# Designing a minibinder against the strand face of a cupin domain

The binder covers a broad face of a cupin domain-containing protein from Sphingomonadales. Cupins are small β-barrel proteins, and most of the covered surface is β-strand: a greasy centre of valines, an isoleucine and a tyrosine, with threonines along one side and arginines and prolines in the loops at the edge. The binder is a 68-residue minibinder with two helices and flanking loops.

Target sequence: MRLAMIMALAAGTAAAPPAAPPQTHAQIDVPRARAQQVIVQSREFPVGGESGWHVHPGTEVAYVTAGRLELRIKGKTTVLEPGDSFTMPRGVAHNGANHGAEPARVVITLVVDKGVPPRQSVAAP

Starting binder sequence: MKDVKDMTQAELLRLIRRQAGFAIEELRRQGNSAAAKEVEEFEKWAAENEEDLDEEEFMIYKVRFPRD

Structure prediction before any mutation:
């Protein structure tokens, strides 16, 4: 009896699969003194999938169109459902994770510095 | 919900501007006026160039629609 409960815990240690690559739907070069790029992407998170911890060189604003997404920042997790949105400022490490029962999908708008990667992986905070 | 892959370029621009506005409000609520100002700089540029942003030729060739 007690050994069966322990064996169930061992099965839960597998690394989370990555979210699907973002699909870009628009990218606008903004010619300003600080050159900006505005990018619209969609991204699918399979069940158990995660984006991985990352930052942006500017602002991300996004909304959930399907499924559930856990938005994780240092010390806080927020659950987002279809119609919910979030705004992530420059340099704030965050990770999206799908612990729901179905794929999750988000639409992402990035207002970021041009000429640098729009997402940069970082260590978990 | 409208599928973003099916939006026209004009619809995408309107989405971008709507999301930028929401971001500005939220960044100010968070007390992050510097980040809000960065998004406001885009909105100012977009307002000044509204006709050009809506023109299919100008925005399409500067807006990438990659397959993946």
């Amino acid at each position: 009896m007690r050994l069966a409960m322990i064996m169930a815990l061992a099965a839960g240690t597998a690394a989370a699969p990555p979210a699907a690559p973002p699909q870009t739907h628009a990218q606008i070069d903004v010619p300003r003194a600080r050159a900006q790029q505005v990018i619209v992407q969609s991204r699918e998170f399979p069940v158990g999938g995660e984006s991985g911890w990352h930052v942006h060189p500017g602002t991300e604003v996004a909304y959930v169109t399907a499924g559930r997404l856990e938005l994780r920042i240092k010390g806080k997790t927020t659950v987002l459902e279809p119609g919910d949105s979030f705004t992530m400022p420059r340099g704030v490490a965050h990770n999206g994770a799908n612990h729901g029962a179905e794929p999750a999908r988000v639409v992402i708008t990035l207002v970021v510095d041009k000429g640098v990667p729009p997402r940069q992986s970082v260590a978990a905070p | 919900m409208k599928d973003v892959k099916d939006m026209t370029q004009a619809e995408l621009l309107r989405l971008i501007r709507r999301q930028a506005g929401f971001a500005i409000e939220e960044l100010r609520r968070q007390g992050n006026s510097a980040a809000a100002k960065e998004v406001e700089e885009f909105e100012k540029w977009a307002a000044e160039n509204e006709e050009d942003l809506d023109e299919e030729e100008f925005m399409i060739y500067k807006v990438r629609f990659p397959r993946d």

In the starting complex, helix 1 of the binder lays L12, L15, I16, Q19 and L27 across target residues such as H25, V38, V40, Y63 and T59. Helix 2 places F42 on the target's V30 and V38, W45 on I28, V30, P31 and R32, and E38 beside R34 and R90. Binder loops add M1 on Y63, V4 on H25 and V107, and F65 on A26.

Everything below, structures and outcomes alike, is a plausible prediction from a structural model, and none of it has been verified by experiment. Each candidate is compared with the parent, the best design so far.

## 1. V4S and W45I

The first candidate carries two replacements. In the binder's N-terminal loop, V4 packs against the target's H25 and V107; in helix 2, W45 covers I28, V30, P31 and R32. With S4 and I45 in their place, the candidate is a far poorer predicted binder, and the parent stays. The model finds no arrangement it trusts, so there are no new contacts to read. Both edits shrink a nonpolar side chain at the interface, which may be the cause, but the pair cannot be separated.

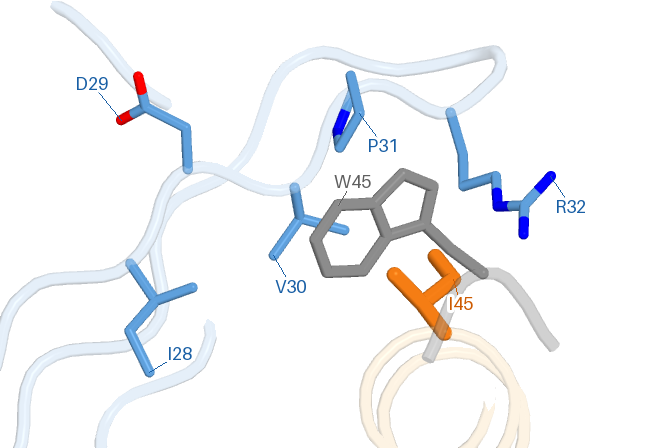
Close-up of W45I, with the old side chain in gray, the new one in orange and target residues I28, D29, V30, P31 and R32 in blue. Each close-up shows one of several predicted models, with close polar atoms joined by dashes; a bond that most other predictions lack is treated as absent in the text.

## 2. A35K

A35 sits near the start of the binder's helix 2, where its small side chain only grazes the target's T59. The replacement puts a long, positively charged lysine there. It is predicted to be strongly deleterious, and the parent is kept. The complex is no longer placed with confidence. One plausible reason is charge: the target's R90 lies close by, and two positive groups repel.

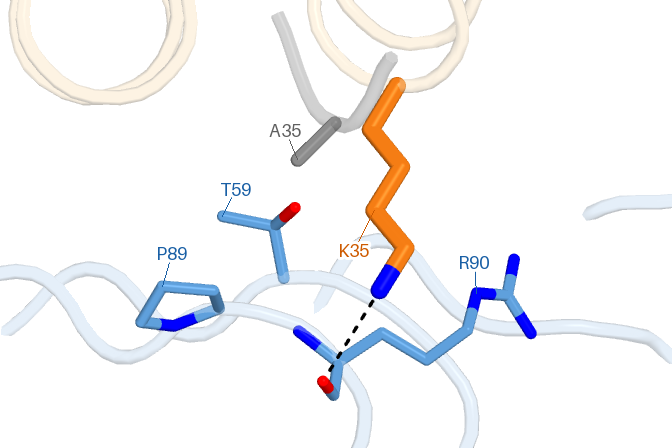
Close-up of A35K, with target residues T59, P89 and R90.

## 3. M1V and F22T

M1, at the tip of the binder's N-terminal loop, rests on the target's Y63. F22, in helix 1, has no lasting contact with the target. Replacing them with V1 and T22 is predicted to be neutral overall, so the parent does not change. V1 loses the hold on Y63, while T22 lightly touches V61, S85 and T87. Some contacts made by I16, E38 and P66 also disappear. Small gains and losses may offset one another, though the contacts alone do not prove it.

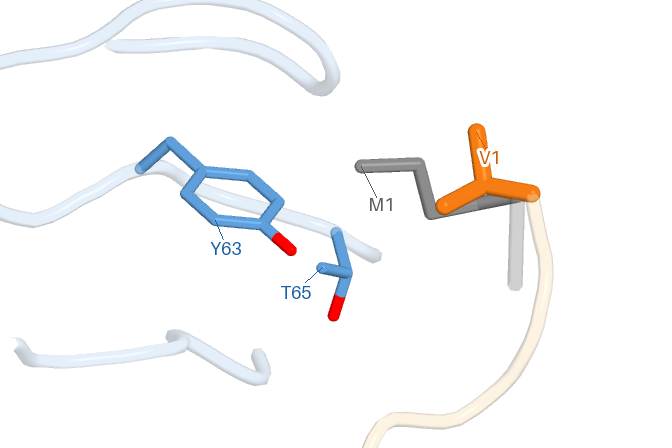
Close-up of M1V, with target residues Y63 and T65.

## 4. E38S

E38, in helix 2 of the binder, packs on the target's R34 and forms salt bridges with R34 and R90, while its backbone hydrogen-bonds to Q36. The replacement is serine, short and uncharged. This candidate is predicted to bind far more weakly, and the parent remains. No reliable pose emerges. The likely reason is the loss of a negative charge facing two arginines.

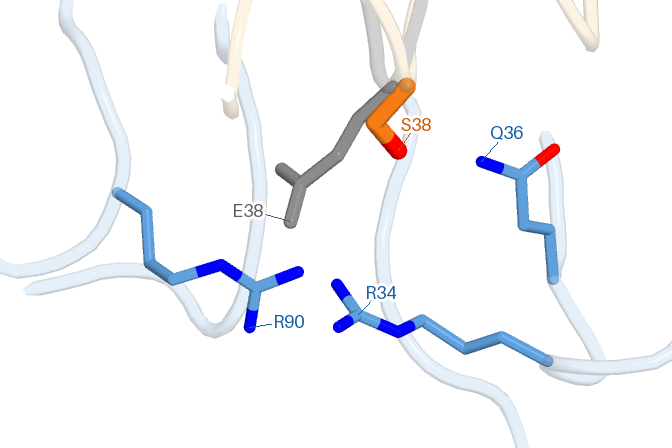
Close-up of E38S, laid onto the earlier design's pose, with target residues R34, Q36 and R90.

## 5. L15K and Q19N

These two helix 1 positions lie one turn apart. L15 packs on the target's Y63, and Q19 packs on V61 and Y63. The candidate with K15 and N19 is predicted to destabilize the complex severely, and it is not carried forward. The model cannot place it dependably. A charged lysine suits a nonpolar, aromatic patch poorly, and asparagine reaches less far than glutamine, but the test does not say which edit matters more.

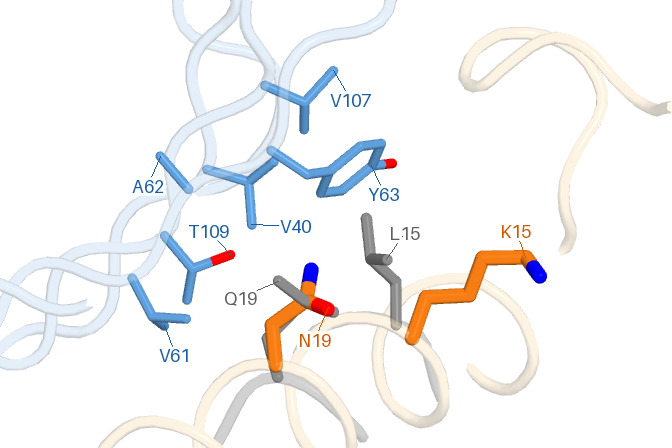
Close-up of Q19N and L15K, laid onto the earlier design's pose, with target residues V40, V61, A62, Y63, V107 and T109.

## 6. V4P

Here V4 is replaced alone. In the parent it packs on the target's H25 and V107 from the N-terminal loop, and proline takes its place. The result is a better predicted binder, so P4 joins the parent. P4 keeps both contacts, and Q19 in helix 1 now also packs on the target's T109. Proline stays nonpolar and is more rigid than valine, which may help hold this loop in place.

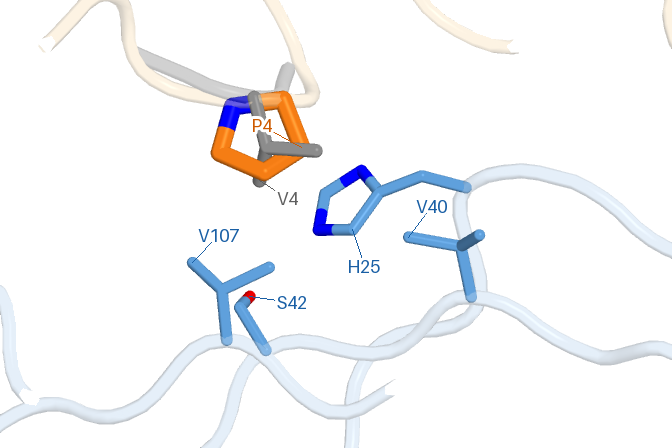
Close-up of V4P, with target residues H25, V40, S42 and V107.

## 7. F42L and W45F

Both replacements fall on the binder's helix 2. F42 packs on the target's V30 and V38, and W45 spans I28, V30, P31 and R32. With L42 and F45, the predicted binding is far weaker, and the parent holds its place. L42 keeps V38 and reaches V111 but gives up V30, while F45 has no lasting contact. Q19 loses T109, and the backbone hydrogen bond from E38 to Q36 goes too. Less aromatic surface over this nonpolar strand region is a reasonable explanation for the pair, not for either edit alone.

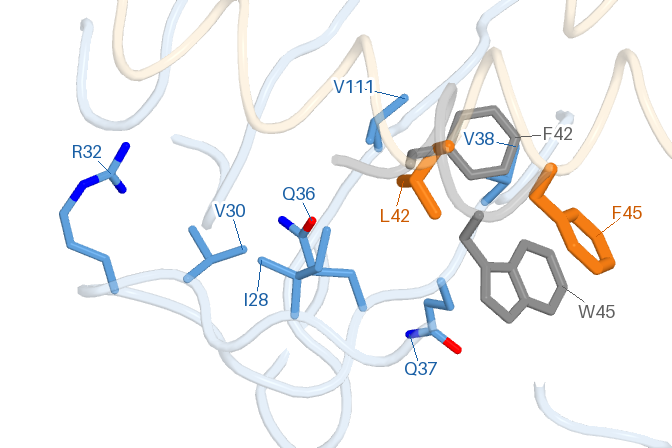
Close-up of W45F and F42L, with target residues I28, V30, R32, Q36, Q37, V38 and V111.

## 8. M7T

M7 lies in the binder's N-terminal loop and makes no steady contact with the target. Threonine, smaller and more polar, replaces it. The change is predicted to be highly deleterious, and the parent is unchanged. The model loses confidence in the whole arrangement. Since M7 does not hold the target directly, the contacts do not explain this result.

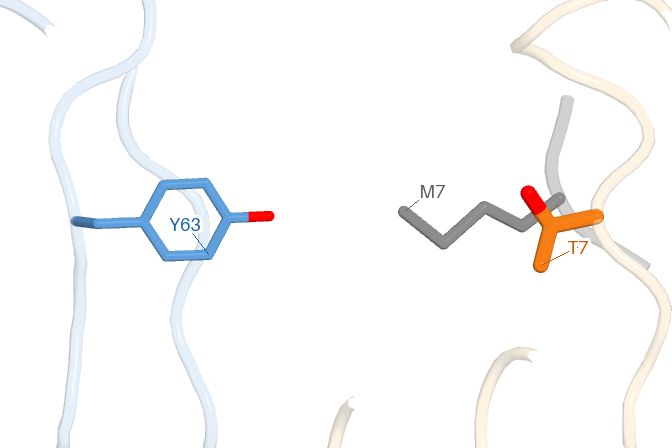
Close-up of M7T, laid onto the earlier design's pose, with target residue Y63.

## 9. A23N and E41L

A23, in helix 1 of the binder, packs on the target's V61. E41, in helix 2, lightly touches R34 and Q36. Replacing them with N23 and L41 gives a much poorer predicted binder, and neither edit is kept. No trustworthy pose results. N23 brings a polar group to a nonpolar contact, and L41 removes a negative charge near an arginine; either could contribute, and the pair leaves the question open.

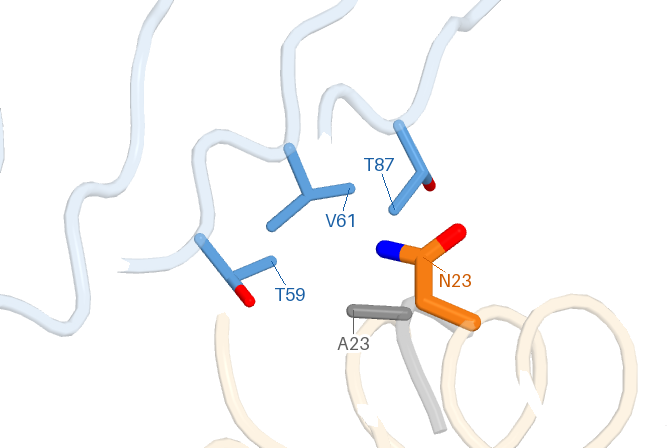
Close-up of A23N, laid onto the earlier design's pose, with target residues T59, V61 and T87.

## 10. F22I and A35Y

F22, in helix 1, just touches the target's T87, and A35, in helix 2, just touches T59. The replacements are I22 and Y35. Together they are predicted to be beneficial, and both enter the parent alongside P4. I22 still makes only light contact, now with V61, S85 and T87. Y35 packs on the target's P89 and R90, and the side chain of Q30 hydrogen-bonds to the backbone of T87. The new aromatic surface at Y35 is the most visible gain, but the edits are not tested apart.

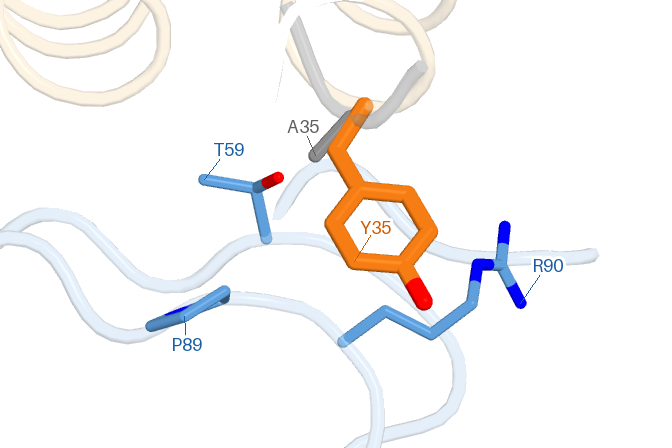
Close-up of A35Y, with target residues T59, P89 and R90.

## 11. V39L

V39 packs on the target's T59 from the binder's helix 2. Leucine is only slightly larger. Even so, the complex is predicted to be strongly destabilized, and the parent stands. L39 keeps T59 and adds V111, but L27 loses T59, W45 loses I28, and the backbone hydrogen bond from E38 to Q36 disappears. The extra bulk probably disturbs neighbours that matter more than the added contact.

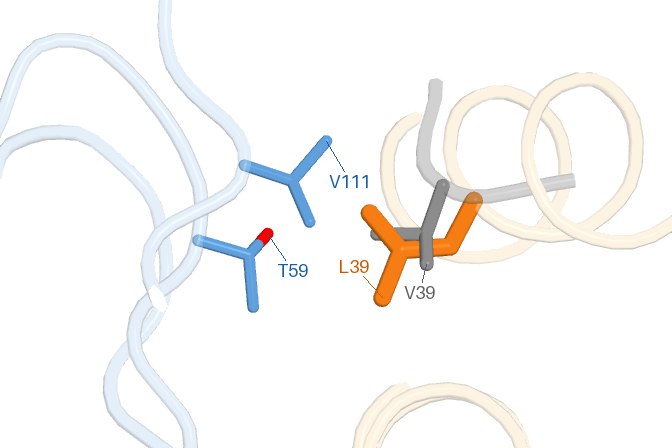
Close-up of V39L, with target residues T59 and V111.

## 12. I60V

I60 sits in the binder's C-terminal loop region, without a steady contact to the target. Valine is a close nonpolar relative. The model sees this replacement as neutral, and the parent is retained. V60 makes no steady contact either, which fits a small change away from the main interface.

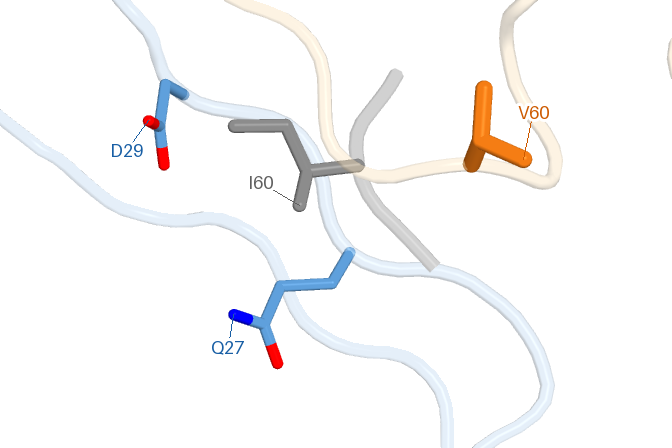
Close-up of I60V, with target residues Q27 and D29.

## 13. E26F and F42L

In the parent, E26 in helix 1 packs on the target's T87, and F42 in helix 2 packs on V30 and V38. This candidate has F26 and L42. It is predicted to bind far more weakly, and the parent survives. F26 reaches P89 as well as T87, and L42 trades V30 for V111, but the binder shifts on the target. Q19 loses T109, Q30 loses its hydrogen bond to T87, and E38 loses its backbone bond to Q36. The local gains apparently do not pay for that shift, whichever edit drives it.

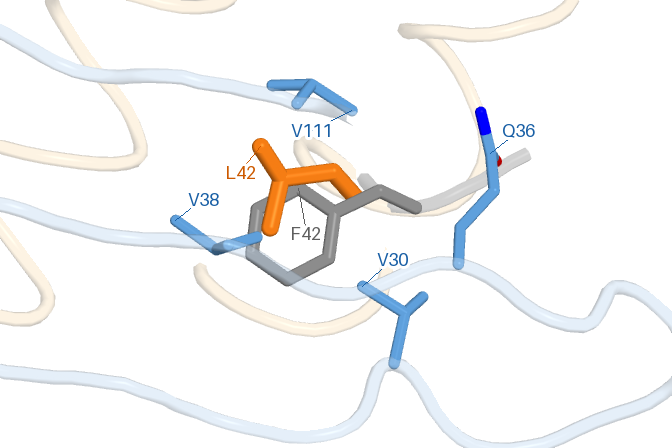
Close-up of F42L, with target residues V30, Q36, V38 and V111.

## 14. W45F

W45, packed on the target's I28, V30, P31 and R32, is now replaced alone by phenylalanine. The prediction is neutral, and the parent keeps its tryptophan. F45 still packs on V30 and P31 but no longer on I28 or R32. An aromatic, nonpolar side chain remains, which may be enough here despite the smaller footprint.

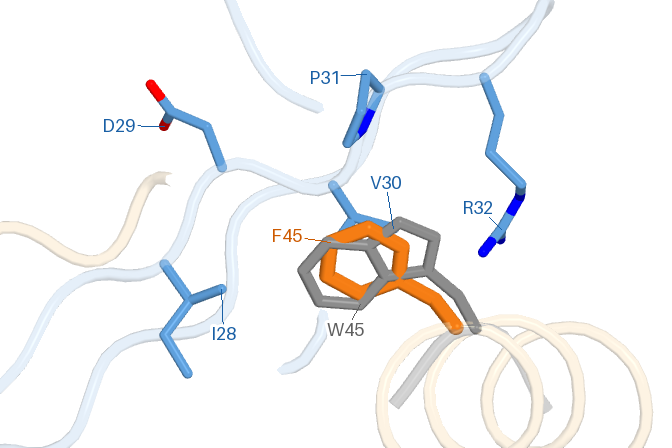
Close-up of W45F, with target residues I28, D29, V30, P31 and R32.

## 15. V39L and F42L

Two neighbouring contacts of helix 2 change together: V39 on the target's T59, and F42 on V30 and V38. Both become leucine. The candidate is a far poorer predicted binder, so the parent is not replaced. L39 and L42 both gain V111 and keep their old contacts. Yet L12 loses H25, W45 loses V30, and E38 loses its backbone hydrogen bond to Q36. As with V39L alone, added contact with V111 comes with losses elsewhere, so this pair says little about F42L by itself.

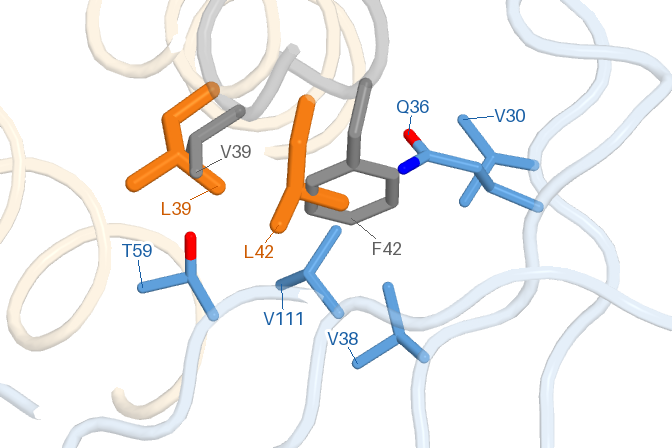
Close-up of F42L and V39L, with target residues V30, Q36, V38, T59 and V111.

## 16. N32D and E38D

N32, in the loop between the binder's helices, lightly touches the target's P89. E38 packs on R34, forms a salt bridge with R90 and hydrogen-bonds through its backbone to Q36. Both residues become aspartate. The pair is predicted to be severely deleterious, and the parent is kept. The model offers no dependable pose. D38 keeps the negative charge but is shorter than glutamate, so reach may matter as well as charge; N32D could also contribute.

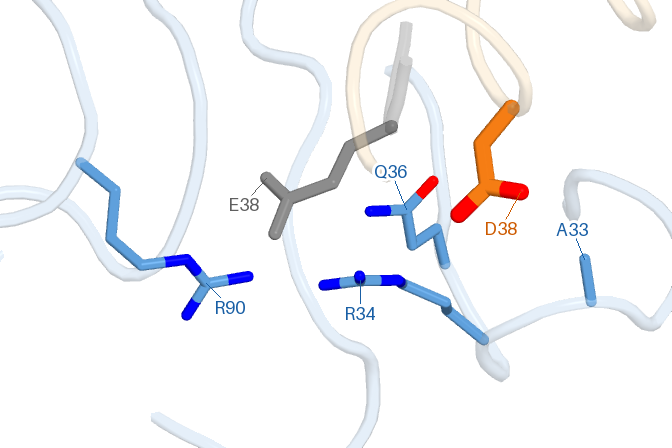
Close-up of E38D, with target residues A33, R34, Q36 and R90.

## 17. E26F

E26 packs on the target's T87, and phenylalanine now replaces it alone. This is a poorer predicted binder, by a clear but not extreme margin, and the parent stays. F26 packs on T87 and P89, and I22 gains V61, but the hydrogen bond from Q30 to the backbone of T87 is lost. That lost polar contact may outweigh the added nonpolar surface.

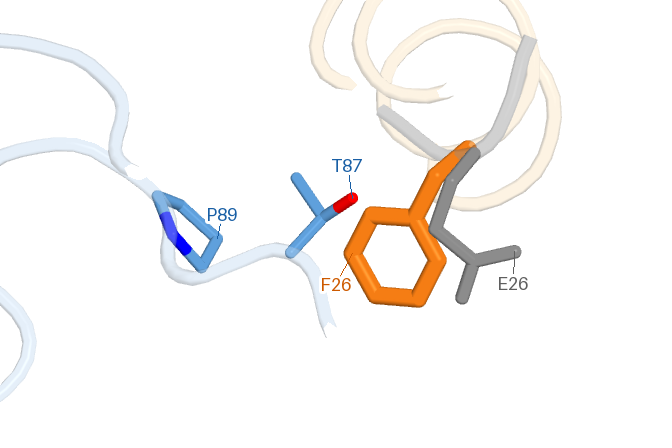
Close-up of E26F, with target residues T87 and P89.

## 18. E38W

At E38, with its salt bridge to the target's R90, its packing on R34 and its backbone hydrogen bond to Q36, the replacement is tryptophan. The complex is predicted to be greatly destabilized, and the parent is unaltered. No confident placement remains. Tryptophan is large but has no negative charge to offer the arginines, the likeliest shortcoming.

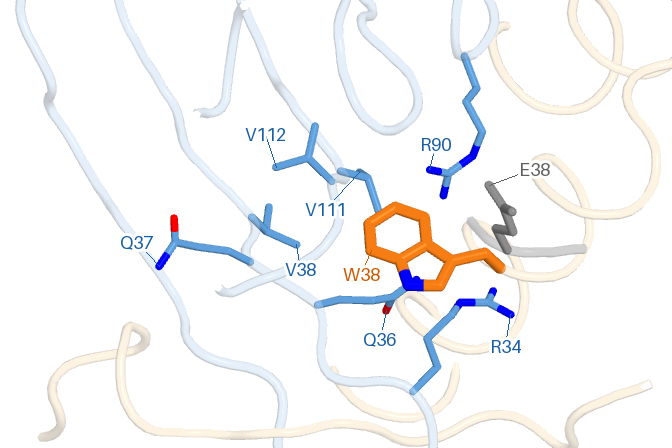
Close-up of E38W, laid onto the earlier design's pose, with target residues R34, Q36, Q37, V38, R90, V111 and V112.

## 19. Q19W and Q30I

Q19 packs on the target's V61, Y63 and T109, and the side chain of Q30 hydrogen-bonds to the backbone of T87. W19 and I30 replace them. The predicted loss of binding is large, and the parent is not displaced. The model cannot settle the complex. I30 cannot make a side-chain hydrogen bond, and W19 is much bulkier than glutamine; either may be at fault.

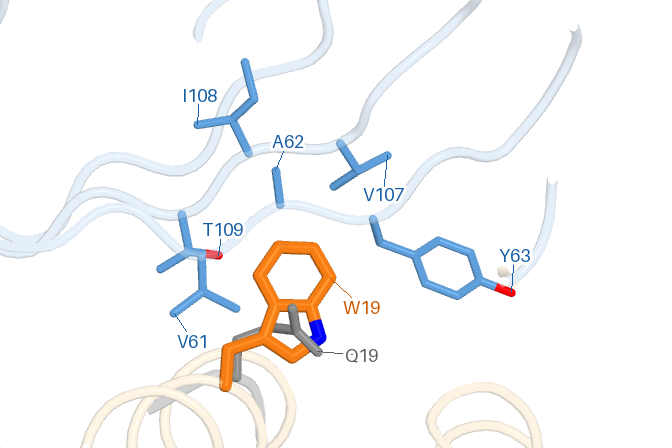
Close-up of Q19W, with target residues V61, A62, Y63, V107, I108 and T109.

## The resulting design and what the target wants

The best design carries V4P, F22I and A35Y, and is predicted to bind far more tightly than the starting binder.

Final binder sequence: MKDPKDMTQAELLRLIRRQAGIAIEELRRQGNSAYAKEVEEFEKWAAENEEDLDEEEFMIYKVRFPRD

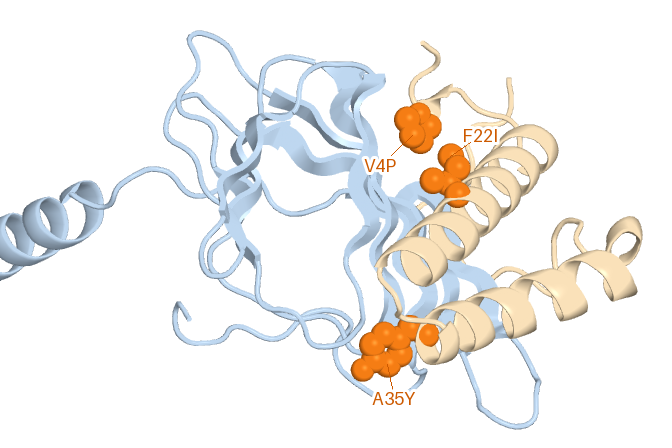
The whole final complex, with the target in pale blue, the binder in pale orange and the side chains that differ from the start as orange spheres.

The predictions favor a binder that matches nonpolar side chains to the target's strands and keeps polar ones for its edges. In helix 1, L12, L15, I16, A23 and L27 cover H25, Y63, V38, V40, V61 and T59. The paired tests at L15 and A23 hint that charged or polar groups are unwelcome there, without proving it for either position. Q19 and Q30 are best left as glutamines for now, since every candidate that changes them fares far worse, though always with a second edit present.

In helix 2, position 38 gives the most consistent message. Glutamate faces R34 and R90, and serine, tryptophan and, in a paired test, aspartate are all predicted to be much worse. A negative charge with glutamate's reach looks like the safest choice. Position 39 wants valine rather than the bulkier leucine. Position 42 favors phenylalanine over V30 and V38: leucine appears only in pairs, but adding it to E26F makes a poor candidate worse still. Position 45 wants an aromatic side chain; phenylalanine does about as well as tryptophan in the later parent, while isoleucine is tested only alongside V4S.

At the edge, lysine at position 35 is to be avoided near R90, whereas tyrosine, which packs on P89 and R90, belongs to a favorable pair. E26 is better kept than exchanged for phenylalanine. In the N-terminal loop, proline at position 4 suits H25 and V107, and M7 deserves caution even though its role is unexplained. The broader lesson is that a new contact is worth little if it unsettles the contacts around it.